# Designing a minibinder against a Lactobacillus metallopeptidase domain

The target, a peptidase metallopeptidase domain-containing protein from Lactobacillus: MKRFCHFLSKLACALVVTFTIESTVAPIADNSVFSWPSQTVYAKKTAKKAKKAKKKTKKTKKTKKKNTAAIASSWHWKKPKATVYIDLNDNEELISATKDAIDAWNDTKAFTFTEAKSKKKANIVIEQVYSPNTNYAGYTTFHYYVKTGIMYSAVTRLNIYYLQNFSPYSYTYQRILNTVEHELGHAIGLKHNNGVSVMYPTGSLYPIEPVDVENVQKLYKE

The starting binder, 94 residues long: MEFGVILNDNFEYSEEDVLELEMVAMVLDIVYEIVKALAEKGTPAAKAAARYLIRVVREELQKMAAEYKSEGAKQALQNLIDEFVEEGLKEVNQ

This is the structural model for those sequences.
């Protein structure tokens, strides 16, 4: 309402000035001086929506609520598969853990990762960082079309500060593997799970568990 | 170009903030097409107009980002701003 409406009013003013600047050399070609976006752009944009309910407040309404503002309640790839580009330099330990994590998810048959030939062709890019000023061993960011919840890109960052023993915390290979499996679970579209689950929020305690497979199956069934 | 809201799994987001971020993303899709159309004309005036529009949108969205109380929402808006500016300048610079 307030801050967004202010932005819109400022944008309207900026557009007036923009066209004044441009008019200096713009031909008076009828109303085609603008090319509006192509139809393909609109098809993608209609997919953007916010997640419906937040767990912190526990106030969700759903079901057949009035359809005036349909917002996706979850996010996932269009199909239960995605391409991955591993961008971990020559870090053989992290590359090995990442390939093992990909194999572990593929073995569930609930979701399939396929290695991409290049970074530009990948849905998911896996990178390493050295970030001693955070408390995250890894994190995943993703883009999705809000209206449909369809994901279209993701980046998983593996923090070698924790994973490779630059911190006081000791990471075994299994704990590294659990961490990569967890981040790939986010890249699939899974949220945190406070039970015995690879998606448990802290500690990288669990590998992929049966509940995680069920949750992927439910996510992609719809 | 479609600008999507970037969420980070280490933050919690209010429904209101996410809806607002999505409305910004939809507006930026429209503004980007205007920038692209101006860049495609290629005249000095059209490119100057496109650069002006990018700059003002960036400045006004940065003011909006400063009003967010949620660190996650502020970061998500900053990510939108950065993506819009980068993609817009790619079009204008050629």
């Amino acid at each position: 309402m307030k801050r967004f409406c202010h932005f819109l009013s400022k944008l309207a003013c900026a557009l007036v000035v923009t066209f004044t600047i441009e008019s200096t050399v713009a031909p008076i070609a009828d109303n085609s001086v603008f090319s509006w976006p192509s139809q393909t752009v609109y098809a993608k944009k209609t997919a953007k929506k916010a997640k419906k309910a937040k767990k912190k407040t526990k106030k969700t309404k759903k079901t057949k609520k009035k359809n005036t503002a349909a917002i996706a309640s979850s996010w996932h790839w269009k199909k239960p598969k995605a391409t991955v580009y591993i961008d971990l330099n020559d870090n053989e330990e992290l590359i090995s853990a990442t390939k093992d994590a990909i194999d572990a998810w593929n073995d569930t048959k609930a979701f399939t990762f396929t290695e991409a030939k290049s970074k530009k062709k990948a849905n998911i890019v896996i990178e390493q960082v050295y970030s001693p000023n955070t408390n995250y061993a890894g994190y995943t960011t993703f883009h999705y079309y809000v209206k449909t919840g369809i994901m279209y890109s993701a980046v998983t960052r593996l923090n070698i500060y924790y994973l490779q023993n630059f911190s006081p915390y000791s990471y075994t290979y299994q704990r590294i593997l659990n961490t990569v499996e967890h981040e790939l679970g986010h890249a699939i579209g899974l949220k945190h799970n406070n039970g015995v689950s690879v998606m448990y929020p802290t500690g990288s305690l669990y590998p992929i568990e049966p509940v995680d497979v069920e949750n992927v199956q439910k996510l992609y069934k719809e | 170009m479609e600008f999507g809201v970037i969420l980070n799994d280490n933050f919690e987001y209010s429904e209101e903030d996410v809806l607002e971020l999505e409305m910004v993303a939809m507006v930026l899709d429209i503004v980007y097409e205007i920038v692209k159309a101006l860049a495609e004309k290629g005249t000095p005036a059209a490119k100057a107009a496109a650069r002006y529009l990018i700059r003002v949108v960036r400045e006004e969205l940065q003011k909006m980002a400063a009003e967010y109380k949620s660190e996650g929402a502020k970061q998500a808006l900053q990510n939108l701003i950065d993506e819009f500016v980068e993609e817009g300048l790619k079009e204008v610079n050629q």

The site has two main parts. Binder helices 1 and 2 lie against the target's largely hydrophobic N-terminal helix, from Arg3 to Glu22. The binder's first strand runs beside target strand Gly138 to Tyr145, and its following loop approaches target Glu183 and His186.

Every structure and effect on binding here comes from computation, not experiment. Each design is compared with the template, the best sequence up to that point.

## The helices and the loop after the strand

The design with alanine 46 to glycine behaves, in prediction, as a binder equivalent to the template. Either residue, in helix 2, only grazes target Glu22, so the methyl group probably contributes little. The template stays.

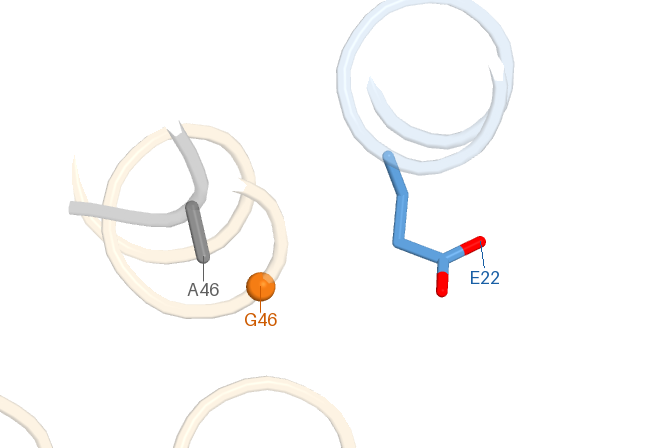
Alanine 46 to glycine near target Glu22, with the old side chain gray, the new one orange and target residues blue. Here and below, any dashes link polar atoms that lie close in one sampled model; the text counts only contacts that most of the models share.

Combining asparagine 10 to aspartate, glutamate 12 to aspartate, glutamate 22 to tyrosine and glutamate 83 to serine does essentially nothing to predicted binding. In the template, binder Asn10 touches target Tyr136, and binder Glu22 touches target Val146. The new complex cannot be placed reliably, so the tie is weak evidence of tolerance, and nothing is kept.

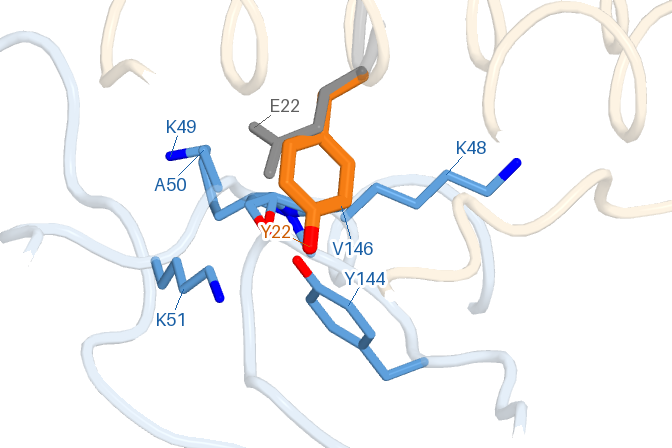
Glutamate 22 to tyrosine, overlaid on the earlier pose, with target Tyr144, Val146 and Lys48 to Lys51.

Modeled next is aspartate 9 to threonine, which appears to enhance binding greatly. In this loop, the aspartate hydrogen-bonds to target His186 but sits near the like charge of target Glu183. Threonine packs against target Thr140, Phe142 and His186, and hydrogen-bonds to the Thr140 backbone. Removing repulsion while extending the strand pairing plausibly explains the gain. The binder shifts, bringing its Glu22 against target Tyr144, and this design becomes the template.

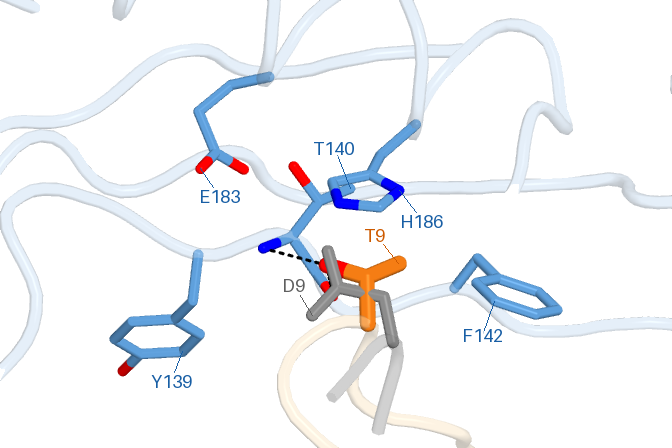
Aspartate 9 to threonine among target Tyr139, Thr140, Phe142, Glu183 and His186.

## The paired strands and their surroundings

The predicted affinity conferred by leucine 7 to phenylalanine, asparagine 8 to proline, tyrosine 52 to phenylalanine and isoleucine 81 to leucine falls far below the template's. No reliable pose emerges. Binder Leu7 and Asn8 ordinarily lie along the target strand, and Tyr52 along the target helix. Proline lacks a backbone NH and suits strands poorly, but we cannot apportion blame among the four. The set is discarded.

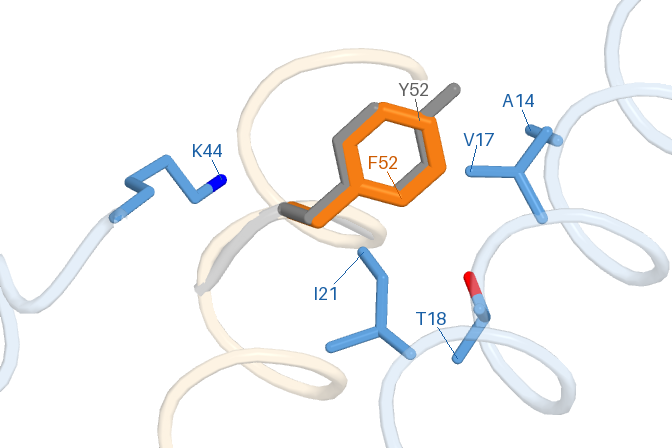
Tyrosine 52 to phenylalanine, overlaid on the earlier pose, with target Ala14, Val17, Thr18, Ile21 and Lys44.

With leucine 7 to phenylalanine alone, the modeled complex is likely much looser than the template's. Both residues contact target Trp75, Phe142 and Tyr144 and pair with the Phe142 backbone, so the contacts do not explain the loss. The pose shifts, perhaps because a rigid ring fits this aromatic cluster less comfortably. Leucine stays.

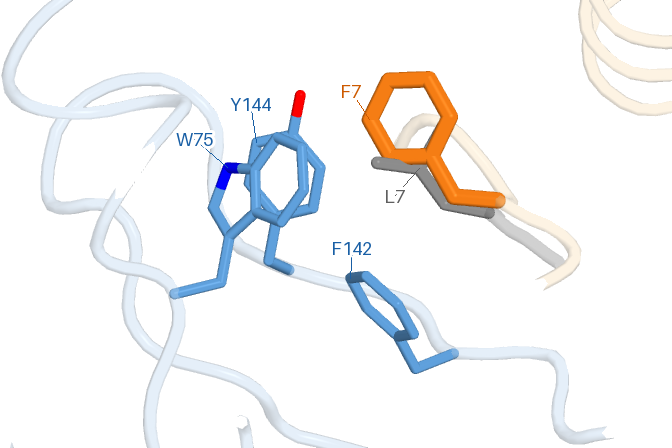
Leucine 7 to phenylalanine beside target Trp75, Phe142 and Tyr144.

Computationally, the binder carrying glutamate 2 to phenylalanine, asparagine 8 to glutamate, isoleucine 34 to proline and lysine 41 to arginine binds unfavorably compared with the template. Binder Phe2 gains packing on target Tyr145, Glu8 retains its neighbors, and Arg41 preserves the salt bridge to target Glu22. However, helix 2 loses contacts with target Phe7, Thr18 and Glu22. Proline may distort helix 1 and displace its partner, though its effect is not isolated. None is retained.

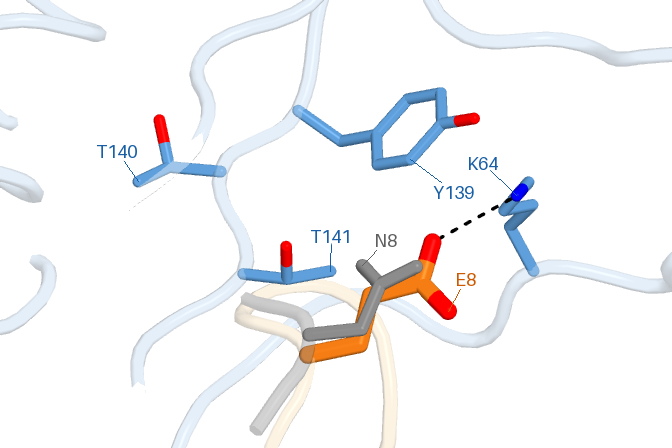
Asparagine 8 to glutamate with target Tyr139, Thr140, Thr141 and Lys64.

Pairing isoleucine 6 to aspartate with asparagine 8 to lysine gives a binder predicted to be weaker. Binder Asp6 adds a hydrogen bond to target His143, while Lys8 keeps target Thr141 but loses Tyr139. That lost contact, or aspartate's low strand propensity, may outweigh the new bond. The template stands.

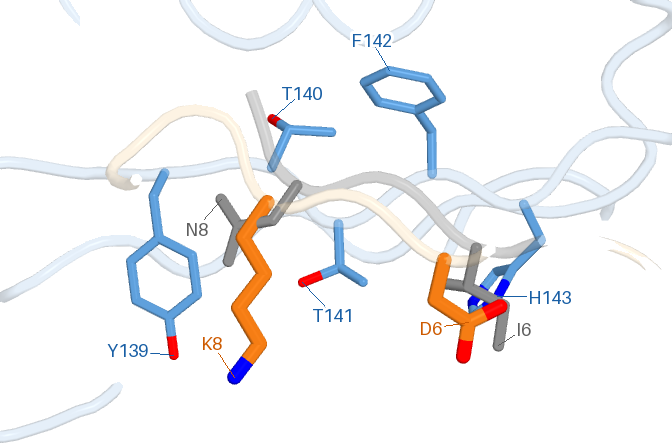
Isoleucine 6 to aspartate and asparagine 8 to lysine along target Tyr139 to His143.

What isoleucine 6 to valine and methionine 26 to glutamate do to predicted binding is improve it. Valine, a good strand former, still rests on target His143. In helix 1, Glu26 retains contact with target Val146 and adds a salt bridge to target Lys45 as the pose shifts. The charge pair may help, although neither substitution is tested alone. Both enter the template.

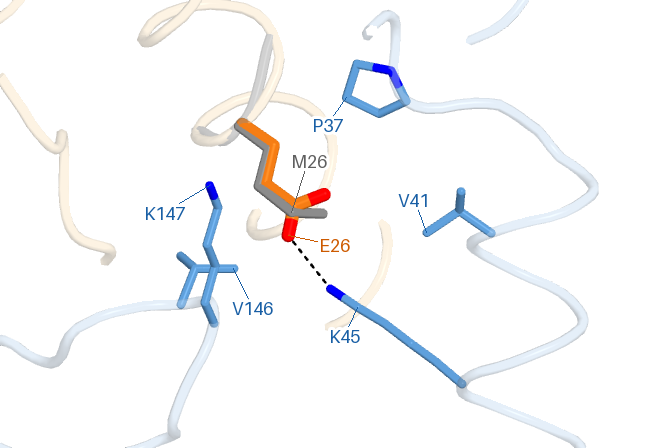
Methionine 26 to glutamate, with the old binder overlaid on the new pose, near target Lys45, Val146 and Lys147.

Here we model glycine 4 to tyrosine, valine 5 to methionine, alanine 46 to tyrosine and tyrosine 68 to aspartate, which appear to leave binding about the same. On the strand, binder Tyr4 packs against target His143 and Tyr145, and Met5 reaches target Val146. Meanwhile, binder Tyr46 only brushes target Glu22, and positions 17, 20 and 68 lose contacts with target Arg3. Gains and losses may cancel, and the template is unchanged.

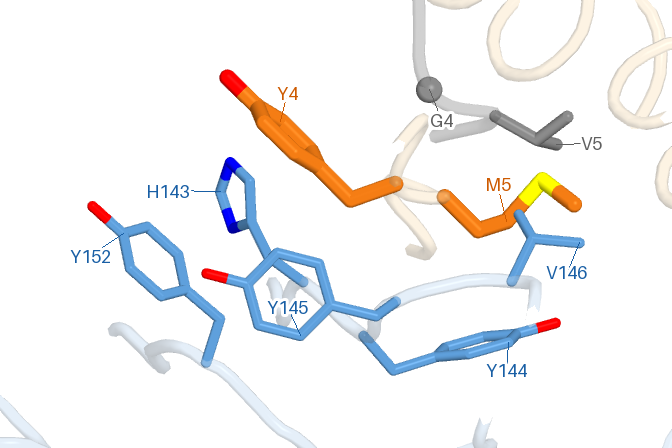
Valine 5 to methionine and glycine 4 to tyrosine beside target His143 to Val146 and Tyr152.

The computed affinity with glycine 4 to methionine, alanine 65 to lysine, asparagine 79 to serine and glycine 88 to threonine exceeds the template's. Where glycine scarcely makes contact, flexible Met4 lies against target His143, Tyr144, Tyr145 and Tyr152. The other three have no persistent target contacts, making Met4 the likeliest contributor, though they could act through the binder's fold. All four are carried forward.

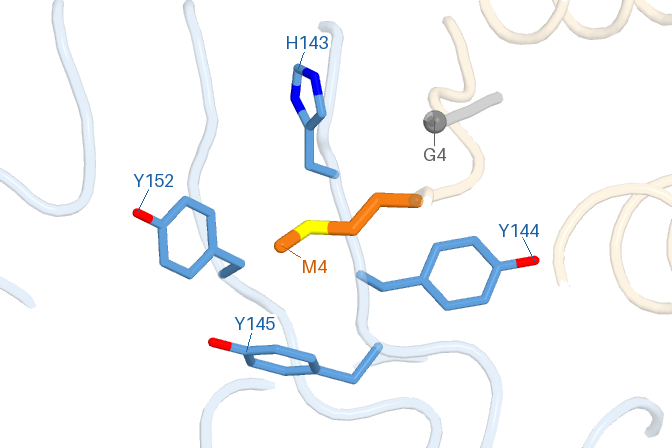
Glycine 4 to methionine among target His143, Tyr144, Tyr145 and Tyr152.

## The charged residues of helix 1

The modeled complex bearing lysine 41 to arginine is likely no different in strength from the template's. Arginine preserves the salt bridge to target Glu22, packs against it and adds a hydrogen bond to target Thr24. Either positive side chain seems adequate, and lysine remains.

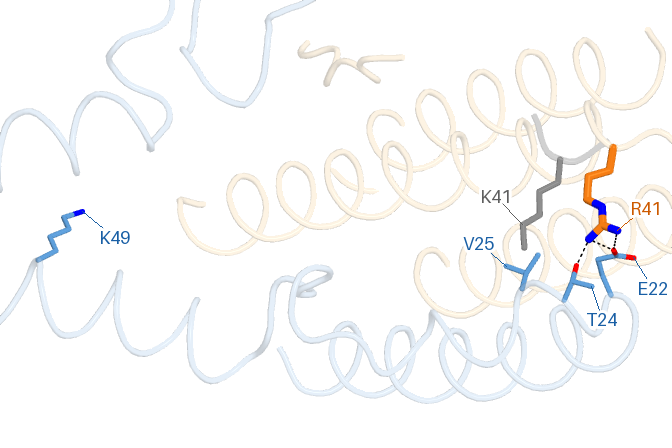
Lysine 41 to arginine near target Glu22, Thr24, Val25 and Lys49.

Computationally, the design with glutamate 20 to aspartate and leucine 61 to arginine binds far less favorably, and its pose is uncertain. In the template, binder Glu20 forms a salt bridge with target Arg3 and touches Phe4, while Leu61 in helix 2 packs against target Phe7. Shortening the acid could weaken the bridge, and arginine could bury a charge in a hydrophobic patch. Both are dropped.

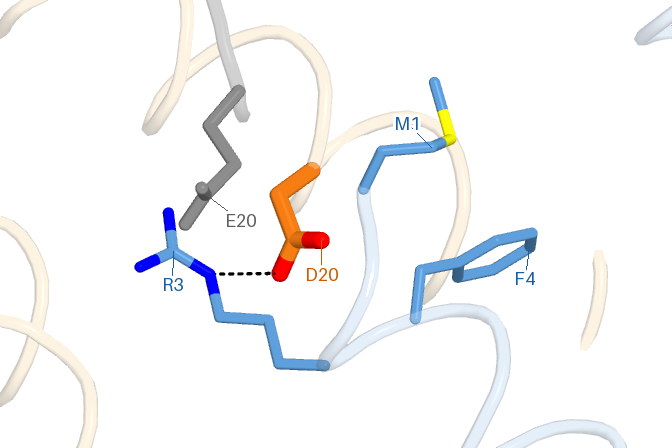
Glutamate 20 to aspartate with target Met1, Arg3 and Phe4.

Glutamate 22 to tyrosine, alone, behaves in prediction as a severely compromised binder. Tyrosine still touches target Val146 but loses glutamate's hydrogen bond and packing with target Tyr144. Binder Val5 also loses its backbone bond to Tyr144, suggesting disturbed strand pairing. The earlier, uncertain tie involving this substitution comes from a template lacking the Glu22 contact with Tyr144, so context may matter. Glutamate stays.

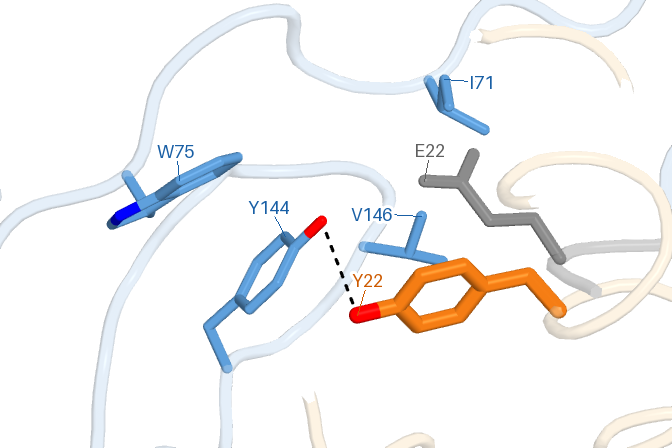
Glutamate 22 to tyrosine near target Ile71, Trp75, Tyr144 and Val146.

## The binder's N-terminal segment and nearby helices

The effect of glutamate 2 to aspartate on predicted binding is to improve it. Glutamate simply rests on target Tyr145. Aspartate also contacts target Lys147 and hydrogen-bonds to the backbone of Val146 and Lys147, while binder Met1 gains a bond to Lys147. The shorter side chain seems well placed to secure this target loop, and it joins the template.

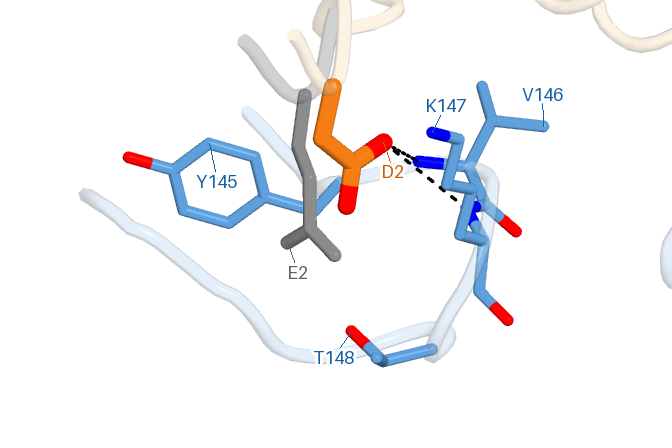
Glutamate 2 to aspartate beside target Tyr145, Val146, Lys147 and Thr148.

Modeling valine 6 to alanine appears to leave binding unaffected. Alanine still touches target His143, suggesting that this strand position needs little bulk. Valine is retained.

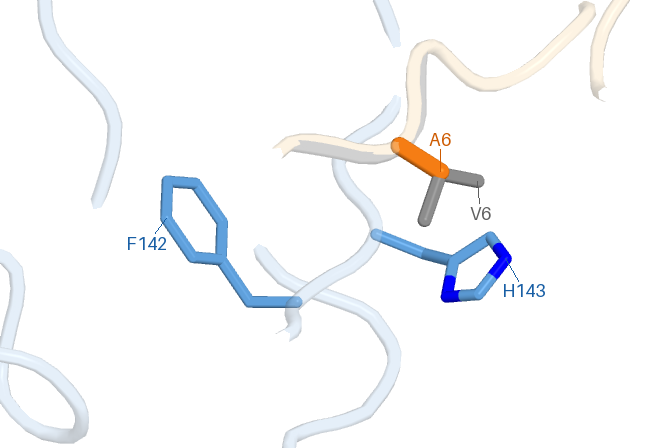
Valine 6 to alanine, with the old binder overlaid on the new pose, beside target Phe142 and His143.

The predicted affinity conferred by aspartate 2 to leucine, aspartate 29 to glutamate, leucine 38 to asparagine and leucine 53 to phenylalanine trails far behind the template's. Binder Phe53 touches more of the target helix, and position 38 moves from target Glu22 to Phe19. But binder positions 2 and 29 both release target Lys147, and Val5 loses its backbone bond to target Tyr144. Broader helix packing apparently cannot compensate, and the template stays.

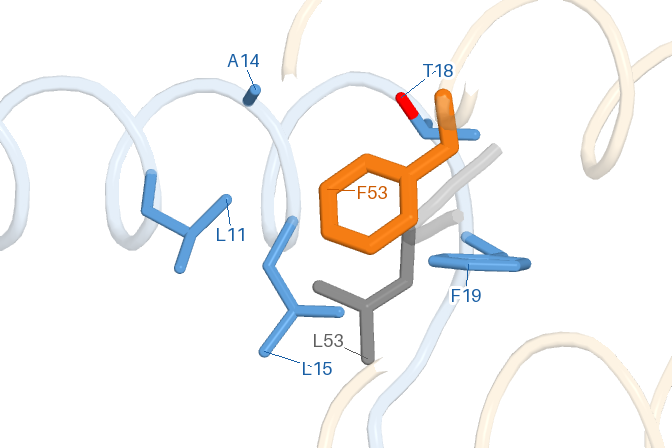
Leucine 53 to phenylalanine against target Leu11, Ala14, Leu15, Thr18 and Phe19.

## The complete interface

The best design overall is the template containing Asp2: MDFMVVLNTNFEYSEEDVLELEMVAEVLDIVYEIVKALAEKGTPAAKAAARYLIRVVREELQKMKAEYKSEGAKQALQSLIDEFVEETLKEVNQ

It also carries Met4, Val6, Thr9, Glu26, Lys65, Ser79 and Thr88. It is predicted to bind far better than the start, with a confidently modeled interface, although the Glu26 bridge to target Lys45 does not persist.

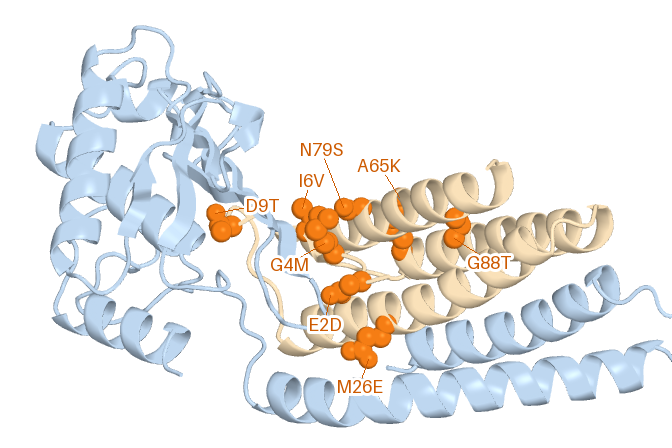
The final complex, with the target pale blue, the binder pale orange and side chains that differ from the start as orange spheres.

The predictions favor a binder strand paired with the target from Thr140 to Val146. Along it, they favor threonine at binder position 9, leucine at 7, probably methionine at 4, and aspartate at 2, while position 6 accepts a small nonpolar residue. Binder Glu22 supports this region by hydrogen-bonding to target Tyr144, and Asp29 pairs with target Lys147.

Against the target helix, the favored design keeps hydrophobic residues at binder positions 23, 24, 27, 31, 53, 57, 61 and 64, with Tyr52 alongside, though none is tested alone. Binder Asp17 and Glu20 meet target Arg3, and either lysine or arginine at 41 meets target Glu22.

The predictions disfavor aspartate at binder position 9, phenylalanine at 7 and tyrosine at 22 once that position engages target Tyr144. Less certainly, since these appear only in combinations, they argue against proline within the strand or helix 1, and against a charge facing target Phe7.